The target is a transcriptional regulator from Pseudomonadota.

Target sequence: MPRTVNPTKKTSAARNSSAQTHAEHQKDVINRLRRIEGQVRGVIEMIQTERSNEELALQMSAVRKAMDKAFYRLIACHVQEAMGAKQSDPRVKKDIERVTRLLEKFG

Starting binder sequence: SAFERQPRRDIATTKRDAKEIAETLDRLASYGGSGRAKRTLAIIKGAILFTKKERVKALRKLLQ

In silico complex, binder last:
Amino acid sequence: MPRTVNPTKKTSAARNSSAQTHAEHQKDVINRLRRIEGQVRGVIEMIQTERSNEELALQMSAVRKAMDKAFYRLIACHVQEAMGAKQSDPRVKKDIERVTRLLEKFG
Amino acid sequence: SAFERQPRRDIATTKRDAKEIAETLDRLASYGGSGRAKRTLAIIKGAILFTKKERVKALRKLLQ
């Protein structure tokens, strides 16, 4: 199963290039959104099976937080793209990582 | 869970985080680059920080 091997060798080799780094960030946002898609379906099912209001509120809160994180991850990707080739500069890379962490904390 | 949310609603903490984001975006713009890149970073900075400033301003009006 090729999908079961994707976190190991191909991902590691691809991280050494700018094109791979952009593609990895884009893939991460998509994966977060697909997980949120499943979470929303779960909330629908919880409503249909009459789960308690407390359980629903907790699950909805988790979905909202996941969406905020996906949004700020997307913004971080746009910051990275704006820097372009300068991403190879260690100062630029450090500040991209810093703003990415700050945005995740923001949500 | 109420304790978990109080730090995220603290206005002083939100202003500090917004300032750090703005400073980091300013540093990124200062490393040089195209005029397009600088404009993009300025747009991102404005979109993030303007929204937070407006939230704080709106909250203060409600508490009057």
């Amino acid at each position: 199963m090729p999908r079961t091997v994707n976190p190991t060798k191909k991902t590691s080799a691809a991280r050494n290039s700018s094109a791979q780094t952009h593609a990895e960030h884009q893939k991460d946002v998509i994966n977060r959104l697909r997980r949120i898609e499943g979470q929303v379906r779960g909330v629908i099912e919880m409503i249909q099976t009459e789960r308690s209001n407390e359980e629903l509120a907790l699950q909805m809160s988790a979905v909202r937080k996941a969406m905020d994180k996906a949004f700020y991850r997307l913004i971080a990707c746009h910051v990275q793209e704006a820097m372009g080739a300068k991403q190879s500069d260690p100062r630029v890379k450090k500040d991209i990582e810093r703003v990415t962490r700050l945005l995740e904390k923001f949500g | 869970s109420a304790f978990e949310r109080q730090p995220r609603r603290d206005i002083a903490t939100t202003k500090r985080d917004a300032k750090e984001i703005a400073e980091t975006l300013d540093r990124l713009a200062s490393y040089g680059g195209s005029g397009r890149a600088k404009r993009t970073l300025a747009i991102i900075k404005g979109a993030i920080l303007f929204t937070k400033k407006e939230r704080v301003k709106a909250l203060r009006k409600l508490l009057q």

All structures and binding effects here are computed predictions that experiments would still have to confirm.

## Trial 1

Would ordering R8K, T40S and K52R together give me a better binder than the starting design?

Prediction: No, an equivalent binder, so the start remains the baseline. On binder helix 2, R52 forms a salt bridge with target D68, while the smaller S40 loosens a contact with target A82. Position 8 stays out of the interface.

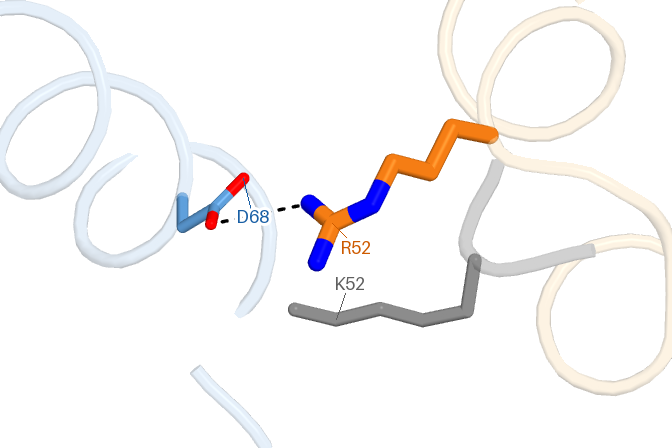
K52R beside target D68, with the old side chain gray, the new one orange and the target residue blue. In every panel, a dashed line is a polar contact in that particular model; the description keeps to bonds found in a majority of the models.

## Trial 2

Would the binder bind better or worse after D17T, L28R and I44L?

Prediction: Far worse, with no reliable model of the complex. In the baseline, D17 pairs with target K105, I44 rests against target H78 and V79, and L28 nestles among target M83, V92, D95 and I96. Putting arginine into that largely nonpolar patch may be costly, though its effect is not isolated.

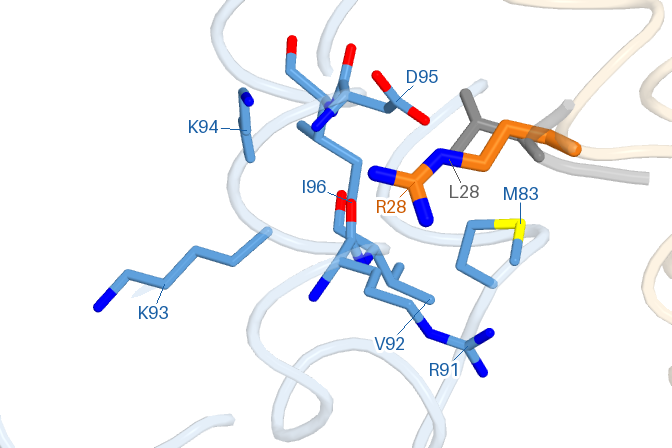
L28R overlaid on the baseline pose, near target M83, V92, D95 and I96.

## Trial 3

How would you describe the impact of I44T on binding?

Prediction: Negligible, most likely. This helix 2 position trades contact with target H78 and V79 for nearby I75. Threonine is branched like isoleucine and keeps a methyl group, which may provide enough packing here.

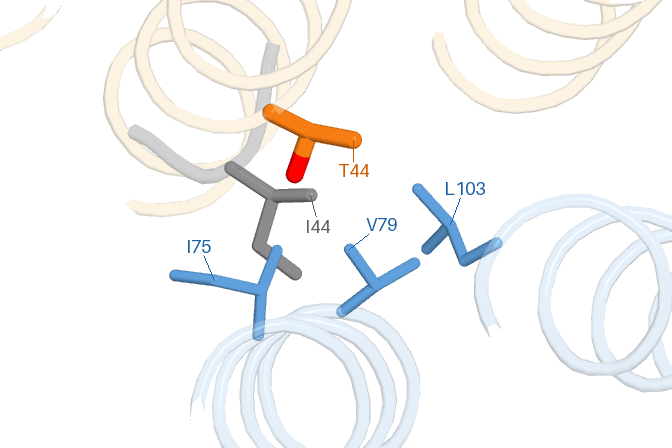
I44T with target I75, V79 and L103.

## Trial 4

Is it correct to say that the I21S variant outperforms the baseline in binding the target?

Prediction: No, performance is on par. I21, on binder helix 1, lies against target L102 and F106, whereas serine only grazes them and V99. The contacts do not explain why losing that packing costs so little.

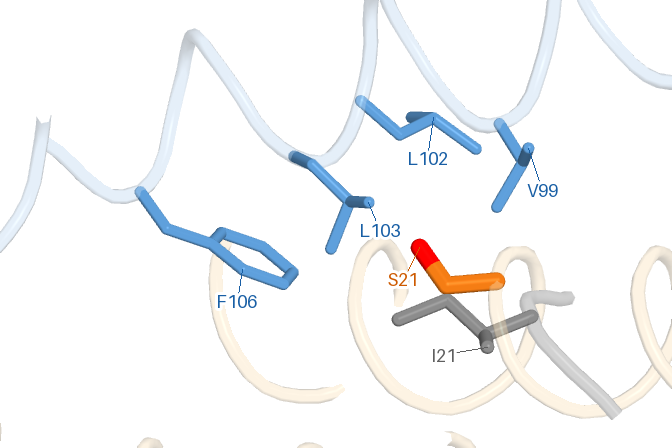
I21S with target V99, L102, L103 and F106.

## Trial 5

Would ordering R27K, L28R and L41Q give me a better binder than I have now?

Prediction: No, a much worse binder, which cannot be placed on the target with confidence. Lysine keeps the charge that R27 offers target D95. The other mutations make nonpolar contacts polar, at L28 by target M83 and V92 and at L41 by target V79 and A82, and seem the likelier cause.

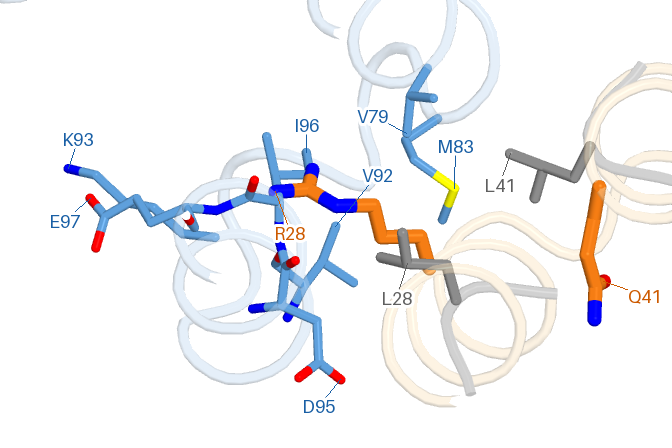
L28R and L41Q overlaid on the baseline pose, near target V79, M83, V92 and I96.

## Trial 6

Would binding be better or worse after R27K, Y31F and L41A?

Prediction: Worse, apparently, and the bound arrangement becomes uncertain. Binder R27 and Y31 both engage target D95, and phenylalanine lacks the hydroxyl for tyrosine's hydrogen bond. Alanine also removes most of the side chain that reaches target V79 and A82. Either loss could contribute.

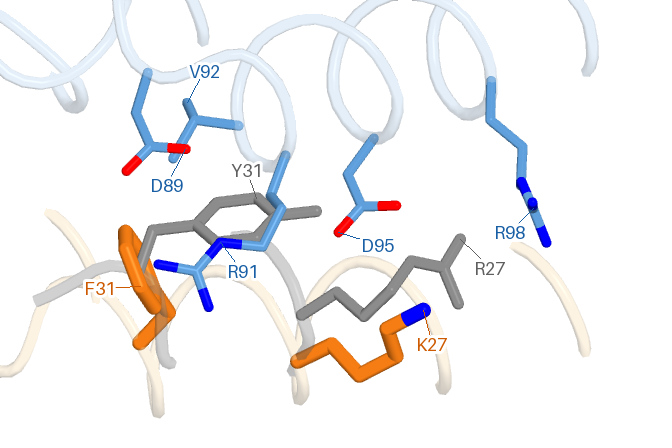
Y31F and R27K with target R91, V92, D95 and R98.

## Trial 7

What impact does L28F have on binding?

Prediction: Negative, most likely, with no dependable pose. Phenylalanine is hydrophobic like leucine, but larger and more rigid. The result suggests that the site formed by target M83, V92, D95 and I96 is sensitive to shape, so nonpolar character alone is not enough.

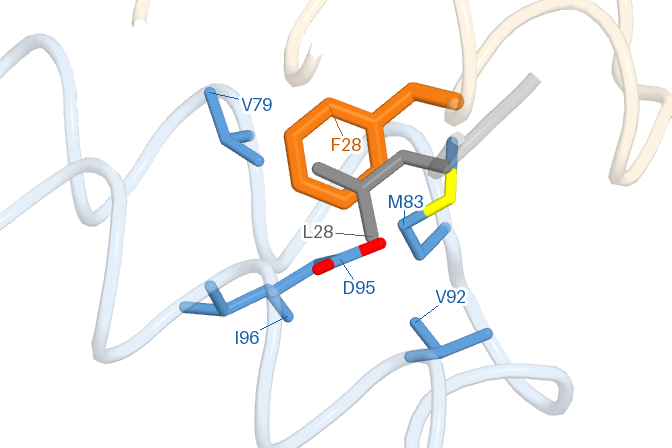
L28F with target V79, M83, V92, D95 and I96.

## Trial 8

Is it correct to say that the variant with I21E, L28K and I44F outperforms the baseline?

Prediction: No, it underperforms by a wide margin, and its placement is unresolved. Charges replace the nonpolar side chains facing target L102 and F106 and target M83 and V92, while a bulky ring replaces the isoleucine beside target H78 and V79. Both charge burial and crowding are plausible penalties.

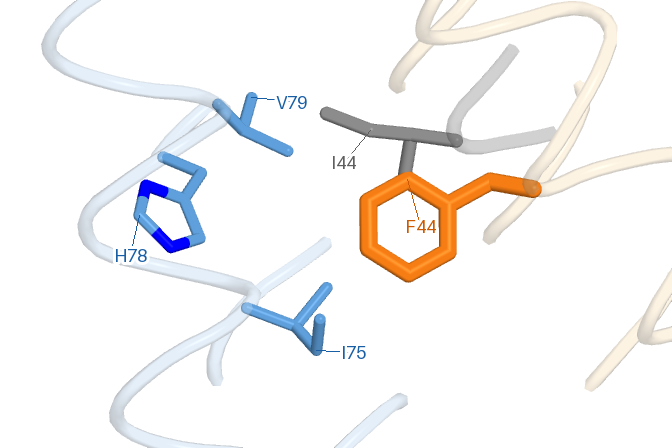
I44F overlaid on the baseline pose, near target I75, H78 and V79.

## Trial 9

Would ordering R16Q, L25R and I48T give me a better binder?

Prediction: No, a worse one, without a trustworthy bound structure. Binder R16 has no lasting contact, but L25 meets target V79 and V99, and I48 meets target L103 and F106. Losing hydrophobic packing from both binder helices probably accounts for the decline.

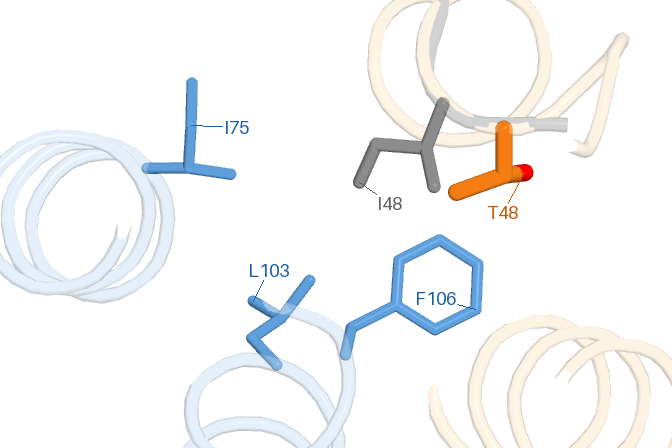
I48T overlaid on the baseline pose, near target I75, L103 and F106.

## Trial 10

Would the binder bind better or worse after I21Y?

Prediction: Far better, and this variant becomes the baseline. Tyrosine keeps the contacts with target L102 and F106 and extends to V99 and L103. Since serine here changes little, the ring may be filling space that isoleucine leaves unused in the starting design. Other contacts rearrange too: target M83, for example, now meets binder A37 instead of L28.

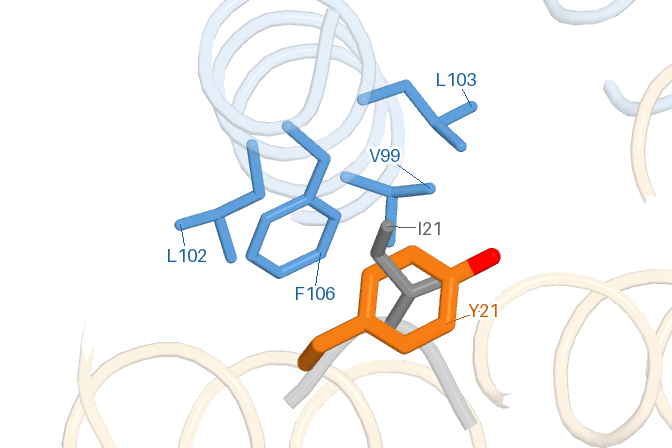
I21Y with target V99, L102, L103 and F106.

## Trial 11

How would you describe the combined impact of D17L, Y21I and K52A?

Prediction: Strongly positive, most likely, and all three are carried forward. The binder gives up the baseline's salt bridges from D17 to target K105 and from K52 to target D68. In a shifted pose, L17 lies against target K105 and F106, A52 touches F106, and the restored I21 meets target L102, L103 and F106. Binder T24 also gains a hydrogen bond to target R98, and L28 returns to target M83.

A more hydrophobic surround for F106 may outweigh the lost charge pairs, but no single mutation can be credited.

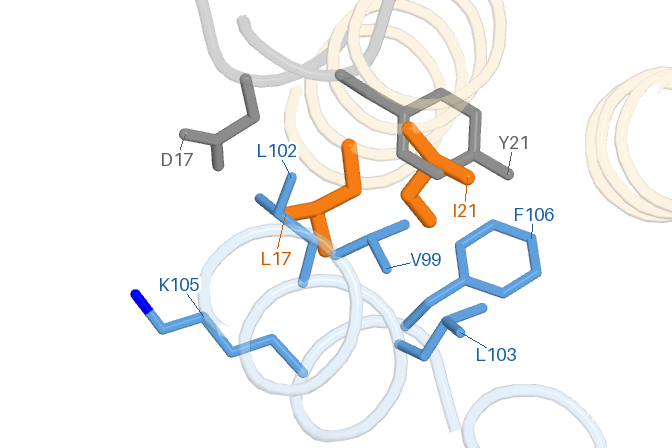
Y21I and D17L with target V99, L102, L103, K105 and F106.

## Trial 12

Is it correct to say that adding G32T, A47I and T51I improves on the baseline?

Prediction: No, binding is on par. T32, in the binder's loop, reaches target M83, and I47 brushes target F71. I51 adds target F71 and Y72 to the existing F106 contact. Why this extra packing brings no gain is unclear.

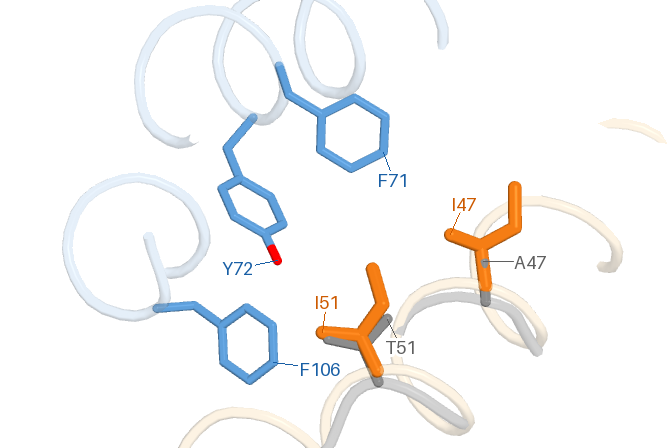
T51I and A47I with target F71, Y72 and F106.

## Trial 13

Would ordering Y31K give me a better binder than I have now?

Prediction: No, an equivalent binder. Lysine loses the ring's contact with target R91 but stays against V92, and it replaces the hydrogen bond to target D95 with a salt bridge. A carbon stem ending in a hydrogen bond donor seems to serve much as tyrosine does.

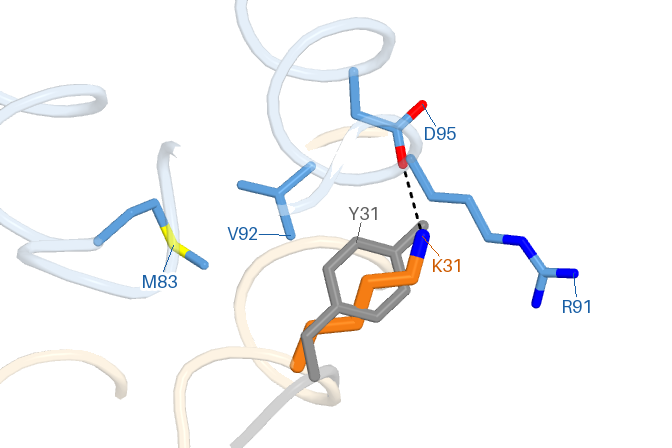
Y31K with target M83, R91, V92 and D95.

## Trial 14

Would the binder bind better or worse after T51I alone?

Prediction: Neither, it should be similar. Isoleucine keeps threonine's contact with target F106 and adds F71, suggesting that reaching this further aromatic residue is worth little.

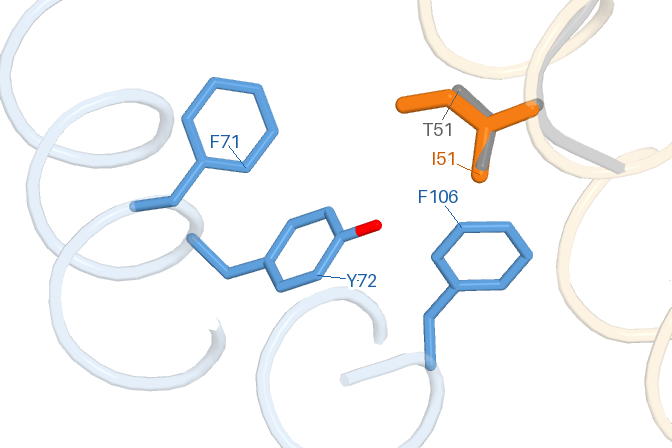
T51I with target F71, Y72 and F106.

## Trial 15

What impact do L17K, L25K and L41F have on binding?

Prediction: Strongly negative, most likely, and no convincing complex emerges. Lysines replace the leucines facing target K105 and F106 and target V79 and V99, while position 41, also against V79, grows bulkier. Repulsion from K105, a buried charge and crowding could each play a part.

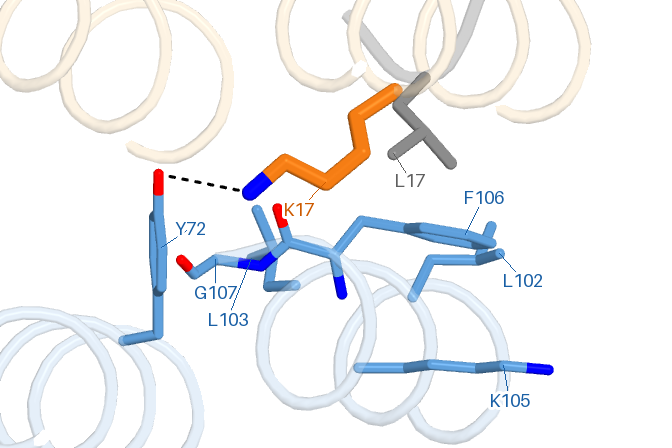
L17K with target residues including L102, K105 and F106.

## Trial 16

Is it correct to say that the variant with D10E, G32T and T51I outperforms the baseline?

Prediction: No, the two perform alike. Binder position 10 makes no stable contact with either side chain. T32 again meets target M83 and I51 stays on target F106, while binder I44 trades target I75 for H78.

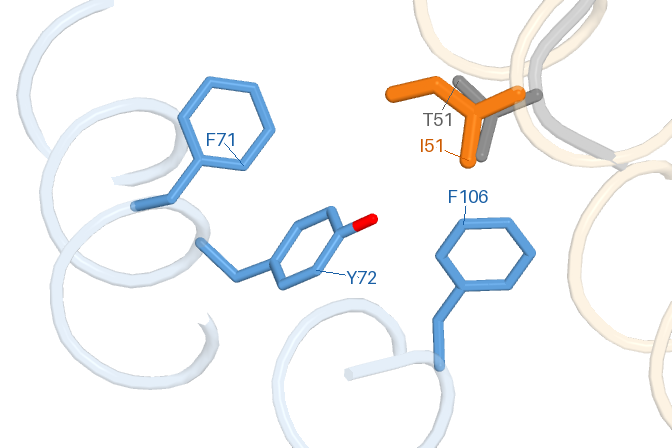
T51I beside target F71, Y72 and F106.

## Trial 17

Would ordering A42S give me a better binder?

Prediction: No, a comparable one. Neither small residue at this helix 2 position engages the target. The hydrogen bond from binder T24 to target R98 disappears, suggesting that it is dispensable.

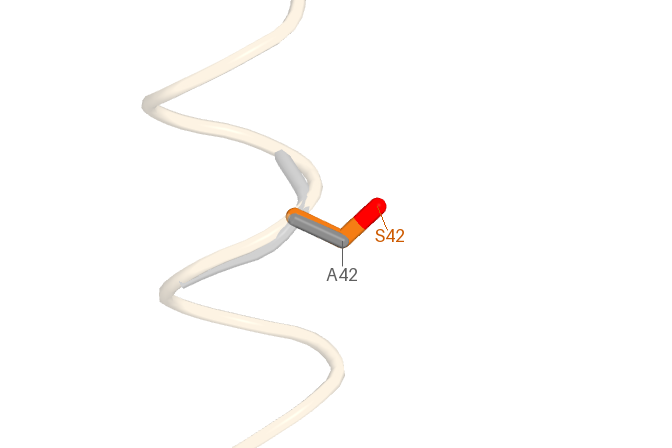
A42S, with no target residue close enough to be drawn.

## Trial 18

Would binding be better or worse after R8H, G35R and T51D?

Prediction: Neither, it should be similar. Binder positions 8 and 35 remain outside the interface. D51 stays against target F106 and hydrogen bonds to target Y72, whose hydroxyl may help accommodate the charge.

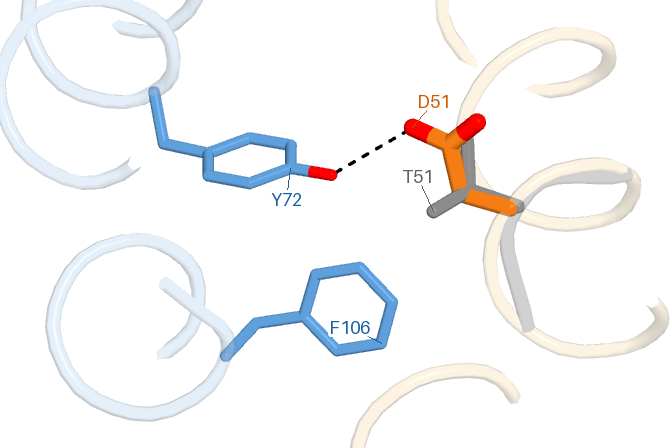
T51D with target Y72 and F106.

## Trial 19

How would you describe the impact of L25M on binding?

Prediction: Negligible, most likely. Methionine sits against target V79 and V99 just as leucine does. A flexible, nonpolar side chain of similar size appears to fill the same role.

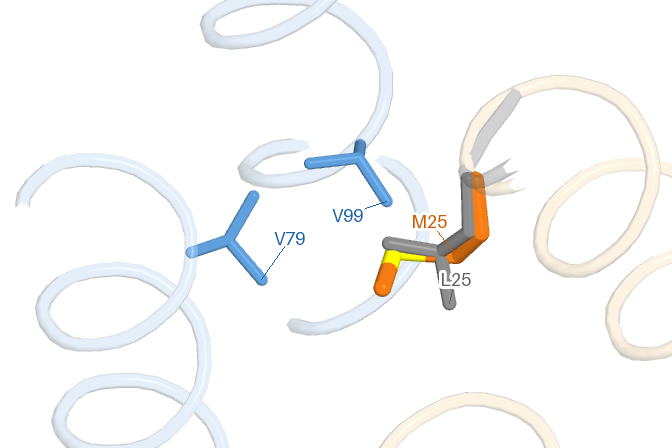
L25M with target V79 and V99.

## Which design comes out on top?

The trial 11 design is the overall best, predicted to bind far better than the start. Because position 21 returns to isoleucine, its only net mutations are D17L and K52A.

Final binder sequence: SAFERQPRRDIATTKRLAKEIAETLDRLASYGGSGRAKRTLAIIKGAILFTAKERVKALRKLLQ

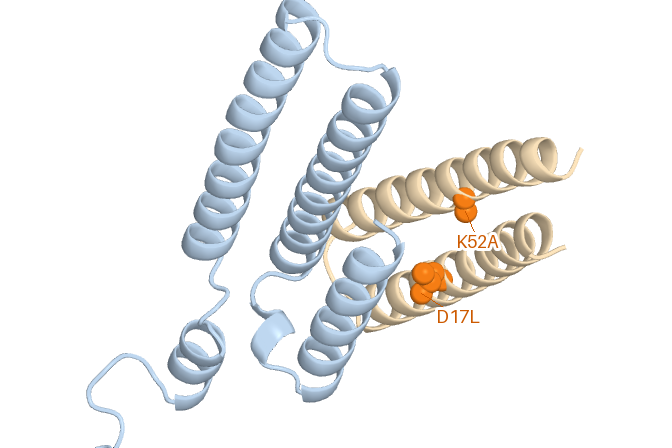
The final complex, with the target pale blue, the binder pale orange and the D17L and K52A side chains as orange spheres.

## What does this target want from a binder?

The predictions favor a hydrophobic face spread across both binder helices. At one end, binder L17, I21, I48 and A52 gather around target F106, supported by T51 and R55. Tyrosine is favored at position 21 in the starting background, but is untested alongside L17 and A52.

Further along, binder L25, L28 and L41 cover target V79, M83, V92 and V99. Medium-sized nonpolar side chains seem to suit this stretch, with methionine acceptable at 25 and leucine preferred to phenylalanine at 28. Polar partners complete the interface: binder E20 pairs with target R98, and binder R27 and either tyrosine or lysine at 31 engage target D95.

The predictions argue against positive charges at binder positions 25 and 28 and for keeping leucine at 41, although that evidence comes from combined mutations. Position 44 accepts threonine and position 51 takes polar, nonpolar or acidic residues, while extra contacts from positions 32, 47 and 51 bring no predicted benefit.